Engineer: Here are the two chains we are working with, starting with the target, the STY0301 family protein from Caulobacter.
Target sequence: MRRYLLSMIAVGTMMTATAAHAVQMSCPASQKSKALNAASLFDGPPEGMVELRPEEGKEKNGLLRTYWMLGDIHKAGRVPHLVCGYEDGGQVVMKLGKTVRACIRFVRTDKKGASSVFSVRCE
The binder is a nanobody, numbered sequentially along the chain as shown.
Starting binder sequence: QVQLVESGGGLVRPGGSLRLSCAASGSTFGIYSMGWYRQAPGKQRELVARIFTSGITFYADSVKGRFTISRDNAKNAVYLQMNSLKPEDTAVYYCNARDGVSSSTQYWGQGTQVTVSS

Here is the predicted structure of the unmutated complex.
């Protein structure tokens, strides 16, 4: 009877909790019942107008992954800002502290070239 | 390199509306953030509105709620819808294209006059 000698397999559930700890910031999926549809990162406050160009990653399940590495901005003593945009034109601005090393933006693009941001997470 | 051509300026009474258009040609439009600036006589050129490659927008406080910037990447165009115009909106309006990676690389149109008066 080999049940429960593998009760140490519960150690695997602790490894999943580590993955959840990695996300520090994200765009809210909605604001005032309007869906997220745009997001970008800025070097400094958005008023300075230095929008960062993301690296392109893989497309998976109809979602293009794009990402930013934030280390150089932090090293220079500047503060990256995440801006989340919504279907009604509303926007949320979030400062990213030094512990935030990267952001991943997931973009849905339809066949006619229209695209929208599905989600953003920063870790 | 990008060339920018503005249109849609003119004379309008207070409370009226105008729609400015800026057609971009040359390099890939999608990599530029697009903006409208204005300059009144004797004043510095000021940002009116900007739309980034992401679709994120920024507006000067003096125009929020009255002006709307938009872009159409299929047409390589950016627009400024101006509603509830006031005499203080009188200026030459310039289209601007800016590479988000290089702050020193900008392109300007020649400007279009907007005059708001009785």
């Amino acid at each position: 009877m080999r049940r429960y000698l593998l009760s140490m397999i519960a150690v695997g559930t602790m490894m999943t909790a580590t993955a959840a700890h990695a996300v520090q910031m994200s765009c809210p999926a909605s604001q005032k019942s309007k869906a997220l549809n745009a997001a970008s990162l800025f070097d400094g406050p958005p008023e300075g107008m230095v929008e960062l160009r993301p690296e392109e990653g893989k497309e998976k399940n109809g979602l293009l992954r794009t990402y930013w590495m934030l280390g150089d901005i932090h090293k220079a003593g500047r503060v990256p800002h995440l801006v989340c945009g919504y279907e009604d034109g509303g926007q949320v601005v979030m400062k990213l502290g030094k512990t935030v090393r990267a952001c991943i933006r997931f973009v849905r693009t339809d066949k006619k070239g229209a695209s929208s941001v599905f989600s953003v997470r920063c870790e | 390199q990008v060339q920018l051509v503005e249109s849609g300026g003119g004379l309008v009474r207070p409370g009226g509306s105008l729609r400015l258009s800026c057609a971009a040609s040359g390099s890939t439009f999608g990599i530029y953030s697009m903006g409208w600036y204005r300059q009144a006589p004797g004043k510095q050129r000021e940002l009116v509105a900007r739309i980034f490659t992401s679709g994120i927008t920024f507006y000067a406080d003096s125009v929020k709620g009255r002006f709307t910037i938009s872009r159409d990447n299929a047409k390589n165009a950016v627009y400024l819808q101006m509603n509830s115009l006031k005499p203080e909106d009188t200026a030459v309006y310039y289209c601007n294209a800016r590479d988000g990676v290089s702050s020193s690389t900008q392109y300007w149109g020649q400007g279009t006059q907007v005059t708001v008066s009785s």
What does the site look like?

Analyst: It combines a strand surface, mainly the target's A38, A39, S40, F42, V83, C84 and Q91, with a loop running from the target's E47 to R53. The surface is largely greasy, while the loop offers M49 and V50 alongside charged E51 and R53. In the starting model, CDR2 covers most of this, with I56 on the strands and F52, T53 and S54 near the target's E51. CDR3 reaches the target's R53 through D99 and V101. Everything here is computed, structures and outcomes alike: none of these binders has been made or tested, and every effect on binding is a prediction. The starting design is our first reference.

Engineer: I'm thinking about F52L + T53K for the binder. Both are in CDR2: F52 lies against the target's F42, M49 and E51, and T53 hydrogen-bonds to the target's E51. Worth it?

Analyst: Probably not; binding is predicted to fall sharply, so the reference stays. The model no longer settles on a reliable placement, leaving no new contacts to read. Lysine's charge could in principle suit the target's E51, but that evidently doesn't rescue the pair. Which mutation does the damage can't be told from this variant.

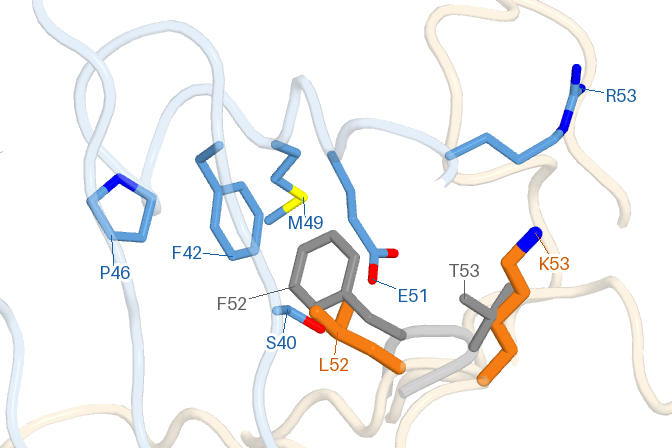
Close-up of F52L + T53K near the target's F42, M49 and E51, with the old side chains in gray, the new ones in orange and the target's residues in blue. The close-ups each come from a single predicted structure, whose polar contacts are dashed; some don't hold up in repeat predictions, and the text doesn't count them.

Engineer: Kindly let me know what you would expect F52Q + G100S to do to the strength of binding, if anything. F52 has the contacts just described, and G100, in CDR3, only grazes the target's E51.

Analyst: Probably strengthen it, and by a large margin in the predictions. Both mutations carry forward into the new reference. Q52 still lies against the target's F42 and E51, and its side chain now hydrogen-bonds to the backbone of the target's M49 and E51. S100 makes only light contact with the target's V50, E51 and R53. Nearby, S33 gains contact with the target's V50, and S54 swaps its hydrogen bond from the target's E51 to S40. A polar side chain at 52 that can bond to exposed backbone is a likely reason, though the two mutations arrive together.

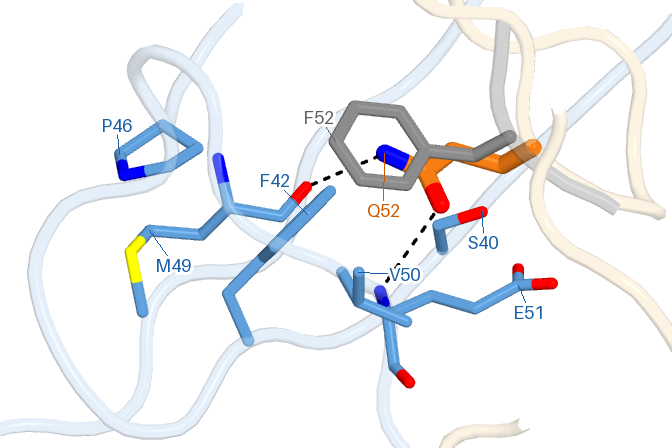
Close-up of F52Q beside the target's F42, M49, V50 and E51.

Engineer: What happens to binding if we go with R50H + Q52R? In this reference R50, in CDR2, rests on the target's V50, and Q52 has the contacts you just gave.

Analyst: Binding gets much weaker, according to the predictions, and the reference is unchanged. No dependable docking arrangement emerges, so the fate of the Q52 hydrogen bonds is unknown. Arginine is larger than glutamine and charged, which may not suit that spot, but the histidine at 50 could equally be at fault.

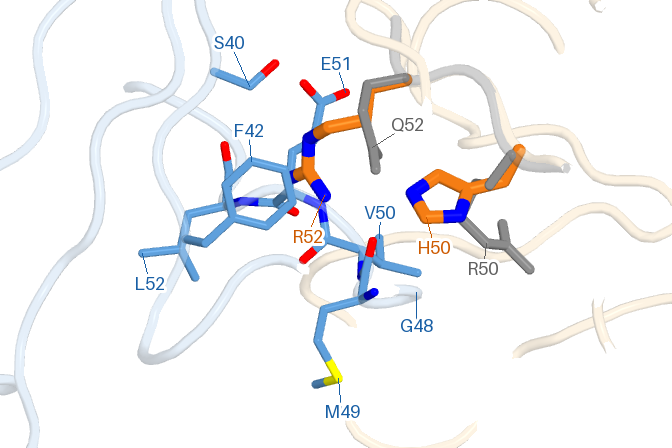
Close-up of R50H + Q52R laid onto the earlier design's pose, with the target's F42, M49, V50 and E51.

Engineer: Then take position 50 alone. If R50Q were made, removing the arginine that rests on the target's V50, would you call the result a stronger or weaker binder?

Analyst: Weaker, and by a wide predicted margin; R50 stays. The modelled complex loses its definition, so there are no replacement contacts to compare. Glutamine is shorter than arginine and has no charge, and either difference may matter. A single contact with a valine hardly accounts for so large a drop, so the cause remains partly open.

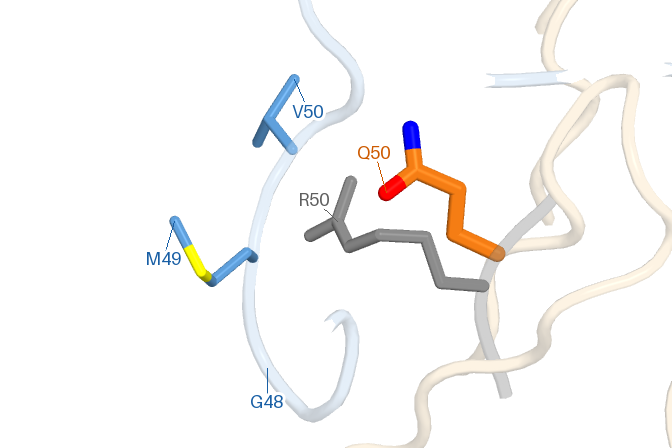
Close-up of R50Q near the target's G48, M49 and V50.

Engineer: Should S54I go into the affinity-maturation round? S54 is in CDR2, and its side chain hydrogen-bonds to the target's S40 and to the backbone of the target's A39.

Analyst: No; it seems to undermine binding badly, at least in the predictions, and the reference keeps S54. The variant has no trustworthy predicted pose. Isoleucine's side chain is purely hydrocarbon and can't make either hydrogen bond, which is the likely reason.

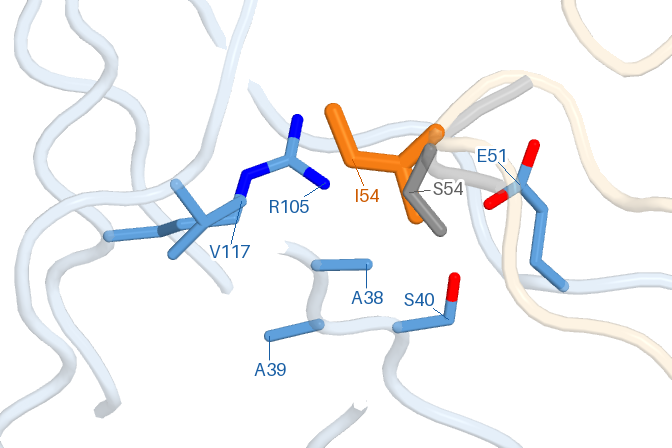
Close-up of S54I laid onto the earlier design's pose, with the target's A38, A39, S40 and E51.

Engineer: State whether T57I is favourable or unfavourable for binding. T57, at the end of CDR2, hydrogen-bonds to the target's Q91 through both its backbone and its side chain.

Analyst: Neither; it looks neutral in the predictions, so T57 stays in the reference. I57 keeps the backbone hydrogen bond to the target's Q91 but loses the side-chain one. The salt bridge between the binder's D99 and the target's R53 also disappears from the model. The surviving backbone bond may be enough to hold this edge.

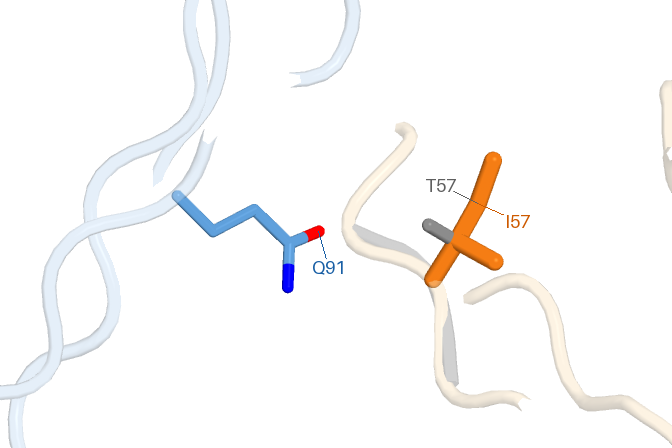
Close-up of T57I beside the target's Q91.

Engineer: I'm thinking about G55Y + I56P for the binder. G55 only brushes the target's A38, while I56 is buried against the target's A38, A39, S40, F42, V83, C84 and Q91. Worth it?

Analyst: Probably not; a large loss of binding is predicted, and neither mutation is kept. The model can't place this variant with any confidence. Proline is smaller than isoleucine and constrains the backbone, while tyrosine adds bulk where there was none. Either could be responsible, and the pair doesn't separate them.

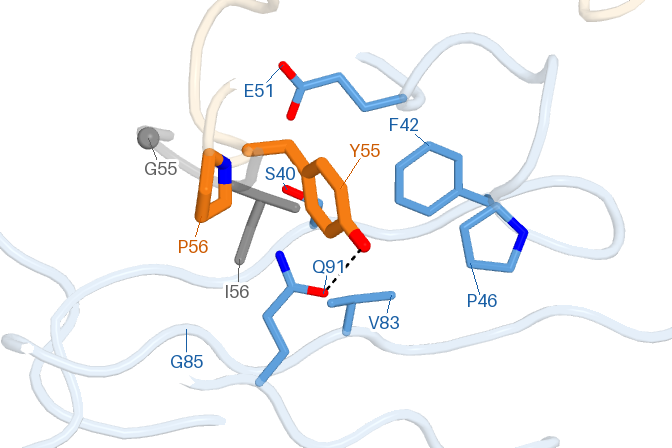
Close-up of G55Y + I56P near the target's F42, V83, G85 and Q91.

Engineer: Kindly let me know what you would expect the milder I56L to do to the strength of binding, if anything. It replaces that same buried isoleucine with another greasy residue.

Analyst: Probably weaken it, again by a large predicted margin, so I56 remains. This time the pose is readable: L56 still touches the target's F42, V83 and Q91 but loses A38, A39, S40 and C84. The side-chain hydrogen bond from T57 to the target's Q91 goes too. Leucine is as greasy as isoleucine but branches differently, so shape rather than greasiness seems to matter here.

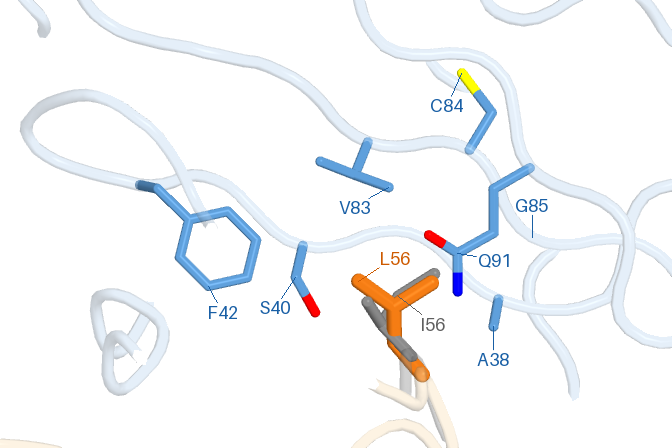
Close-up of I56L among the target's A38, S40, F42, V83, C84 and Q91.

Engineer: What happens to binding if we go with R98Y? R98 is at the start of CDR3 and lies against the target's V50.

Analyst: It gets much weaker in the predictions, and R98 stays. There is no well-defined complex to inspect. Tyrosine could still offer a surface to a valine, so lost contact alone is a poor explanation. The loss of arginine's positive charge may contribute, but the contacts don't settle it.

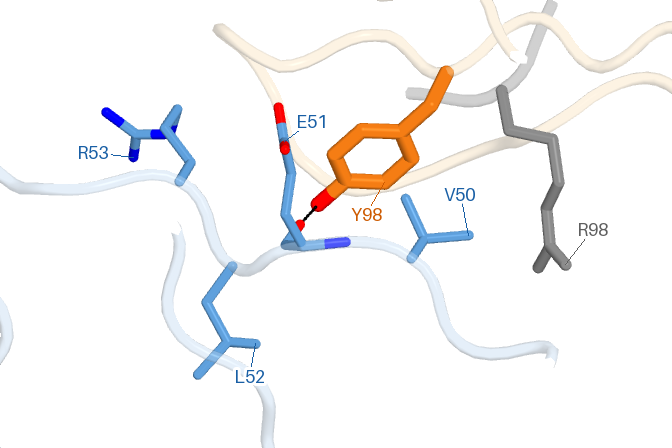
Close-up of R98Y near the target's V50, E51, L52 and R53.

Engineer: If S33V + S100H were made, would you call the result a stronger or weaker binder? S33, in CDR1, sits on the target's V50, and S100 lightly meets the target's V50, E51 and R53.

Analyst: Weaker, with a large predicted drop, so both serines stay. The model offers no clear picture of how this variant would sit. Both replacements are bulkier than serine, and crowding near the target's loop is a reasonable guess. The variant doesn't show which one matters more.

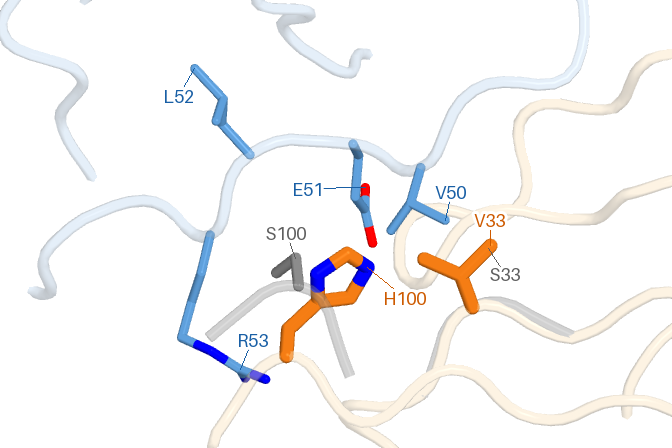
Close-up of S33V + S100H laid onto the earlier design's pose, with the target's V50, E51, L52 and R53.

Engineer: Should D99P go into the affinity-maturation round? It would remove the CDR3 aspartate that forms a salt bridge with the target's R53.

Analyst: Yes; it seems to boost binding, a plain gain in the predictions, and P99 joins the reference. P99 has only light contact with the target's V50 and R53. Its neighbour V101 leaves the target's R53 and settles on V50 and L52. Proline is rigid and may help hold CDR3 in this arrangement, though that is only an inference. The neutral T57I variant had also lost this salt bridge, which fits the idea that it contributes little.

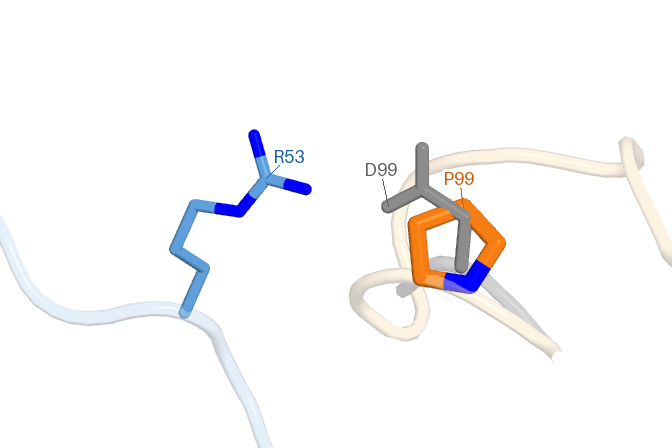
Close-up of D99P beside the target's R53.

Engineer: State whether I31Q + V101A is favourable or unfavourable for binding. I31, in CDR1, just reaches the target's R53. V101 touches the target's V50 and L52 and shares a backbone-to-backbone hydrogen bond with the target's E51.

Analyst: Favourable, with a plain predicted improvement, and both mutations enter the reference. Q31 now hydrogen-bonds to the target's R53 through its backbone. A101 keeps its contact with the target's V50 and the backbone bond to E51, giving up only L52. The smaller alanine may fit more easily under the loop, but the gain can't be divided between the two mutations.

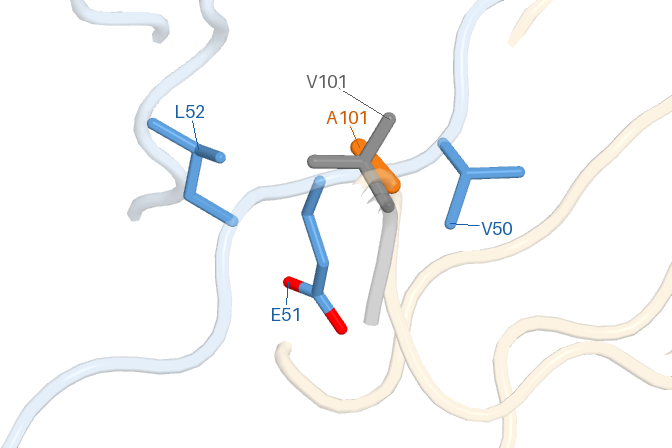
Close-up of V101A near the target's V50, E51 and L52.

Engineer: I'm thinking about S100G for the binder, which restores the original glycine in place of a serine that lightly meets the target's V50, E51 and R53. Worth it?

Analyst: Not for binding; no real change is predicted, and S100 stays. G100 still grazes the target's V50 and E51 and loses only the faint contact with R53. Serine's small side chain seems to add little here. That hints that F52Q supplied most of the earlier gain it shared with G100S, although the background has changed since then.

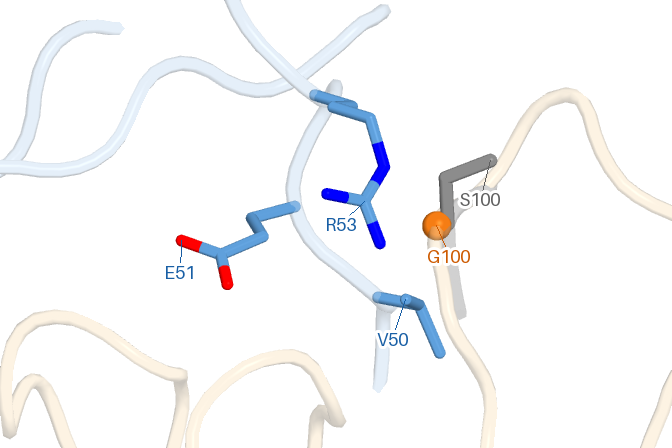
Close-up of S100G beside the target's V50, E51 and R53.

Engineer: Kindly let me know what you would expect Q52F + A101V to do to the strength of binding, if anything. Both restore starting residues. Q52 touches the target's F42 and E51 and bonds to the backbone of M49 and E51; A101 touches the target's V50 and bonds to E51 backbone to backbone.

Analyst: Probably weaken it, by a large predicted margin, so Q52 and A101 remain. F52 returns to the target's F42, M49 and E51 without the hydrogen bonds, and V101 has no lasting contact with the target. R50 also comes away from the target's V50. Phenylalanine can't replace glutamine's polar bonds, a likely part of the loss, but the share due to A101V is unknown.

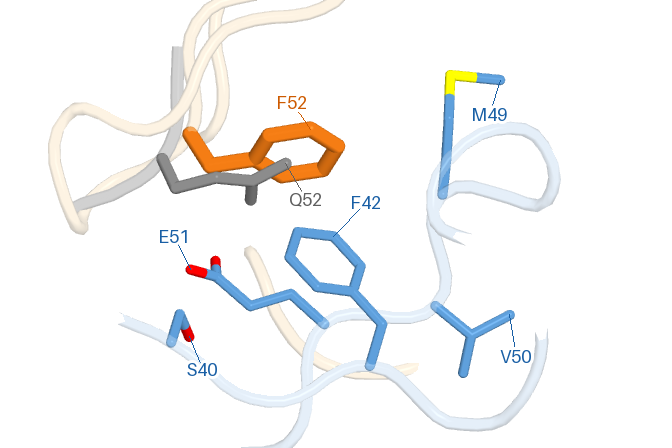
Close-up of Q52F with the target's F42, M49, V50 and E51.

Engineer: What happens to binding if we go with R50W + T57N? R50 rests on the target's V50, and T57 makes its two hydrogen bonds to the target's Q91.

Analyst: Binding gets much weaker, the predictions suggest, and the reference is unchanged. The binder's position on the target becomes too uncertain to interpret. Tryptophan is bulky and uncharged, a poor stand-in for arginine, but asparagine's part in the loss can't be separated out.

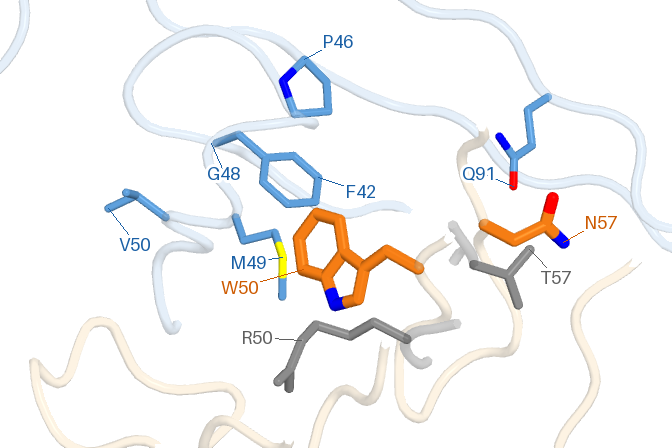
Close-up of R50W + T57N near the target's G48, M49, V50 and Q91.

Engineer: If S100Y were made, would you call the result a stronger or weaker binder? It puts a large aromatic where the small serine only skims the target's loop.

Analyst: Weaker, and markedly so in the predictions; S100 stays. Y100 itself gains contacts, covering the target's E51, L52, R53 and P54. Elsewhere, though, R50 shifts from the target's V50 to M49, L47 leaves G48, and Q52 loses its hydrogen bond to the backbone of M49. The bulk probably displaces CDR2 from its better arrangement.

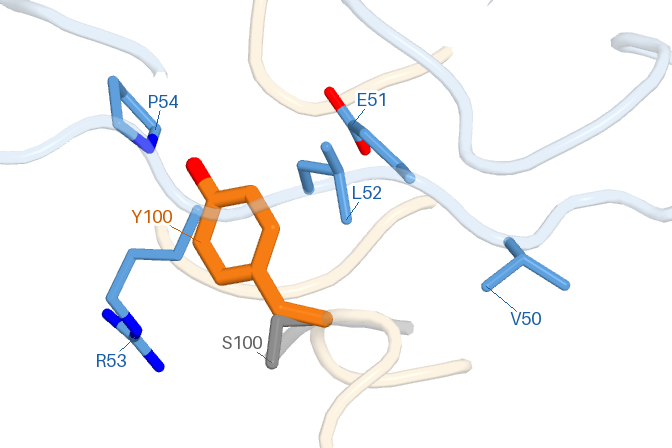
Close-up of S100Y against the target's E51, L52, R53 and P54.

Engineer: Should S100V go into the affinity-maturation round? It is greasy like the loop's valine, but smaller than tyrosine, and it replaces the same lightly placed serine.

Analyst: No; it seems to undermine binding, with another large predicted loss, and the reference keeps S100. V100 gains the target's E51, L52 and R53, yet the same CDR2 contacts shift or vanish as with tyrosine. Even moderate bulk seems to be too much here.

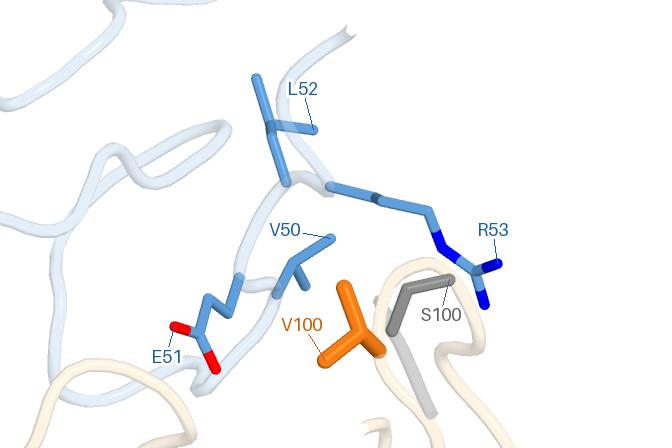
Close-up of S100V beside the target's V50, E51, L52 and R53.

Engineer: State whether Q52I is favourable or unfavourable for binding. It swaps the glutamine that bonds to the backbone of the target's M49 and E51 for a greasy residue.

Analyst: Unfavourable, with a large predicted drop, so Q52 stays. The prediction doesn't converge on a believable interface. Isoleucine can touch the target's F42 but can't form glutamine's hydrogen bonds, the likely reason, and here no second mutation clouds the result.

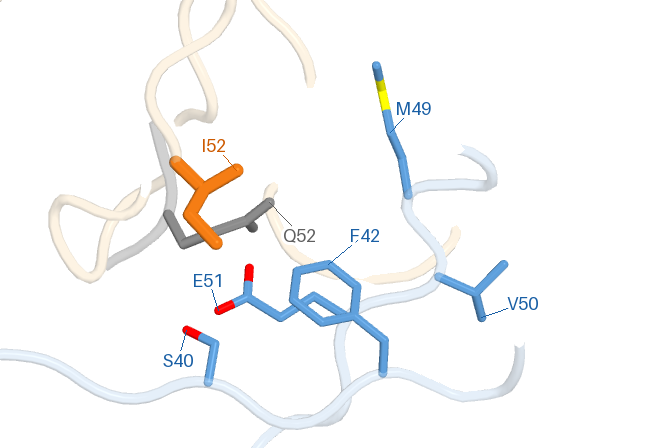
Close-up of Q52I near the target's F42, M49, V50 and E51.

Engineer: Where does that leave the reference?

Analyst: It is the overall best design, carrying I31Q, F52Q, D99P, G100S and V101A, and it is predicted to bind far better than the starting one.
Best binder sequence: QVQLVESGGGLVRPGGSLRLSCAASGSTFGQYSMGWYRQAPGKQRELVARIQTSGITFYADSVKGRFTISRDNAKNAVYLQMNSLKPEDTAVYYCNARPSASSSTQYWGQGTQVTVSS

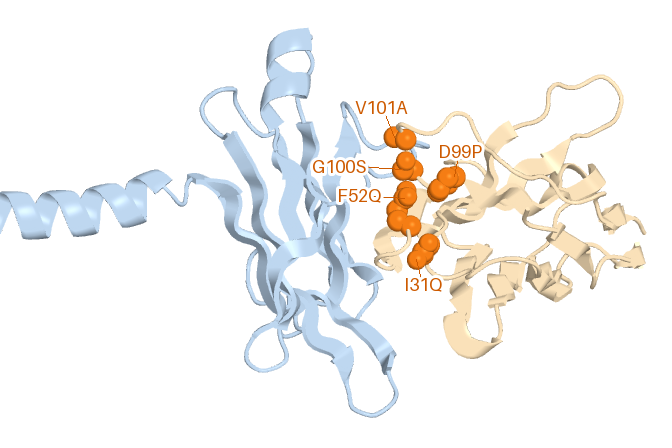
The whole complex, with the target in pale blue, the binder in pale orange and the side chains that differ from the start as orange spheres.

Engineer: So what does this target want from a binder?

Analyst: The predictions favor a CDR2 that combines one well-shaped greasy anchor with polar side chains. Position 56 is the anchor: isoleucine fills the surface formed by the target's A38, A39, F42 and V83, and even leucine is predicted to cost a lot. Position 52 favors glutamine, which bonds to the backbone of the target's M49 and E51; isoleucine alone fails there, and leucine, arginine and phenylalanine fail in pairs. Position 54 favors a small polar serine facing the target's A39 and S40. At 57, the backbone bond to the target's Q91 seems to matter more than the side chain, since isoleucine is tolerated.

Keep arginine at 50 and 98, near the target's V50, even though the contacts don't fully explain why. In CDR3, proline at 99 is favored over the salt bridge to the target's R53. Position 100 should stay small: glycine and serine are comparable, while valine and tyrosine gain contacts of their own and disturb the rest. Alanine at 101 and glutamine at 31 come recommended only as a pair. Above all, avoid adding bulk near the target's loop just to collect contacts, and avoid giving up CDR2's polar bonds for grease.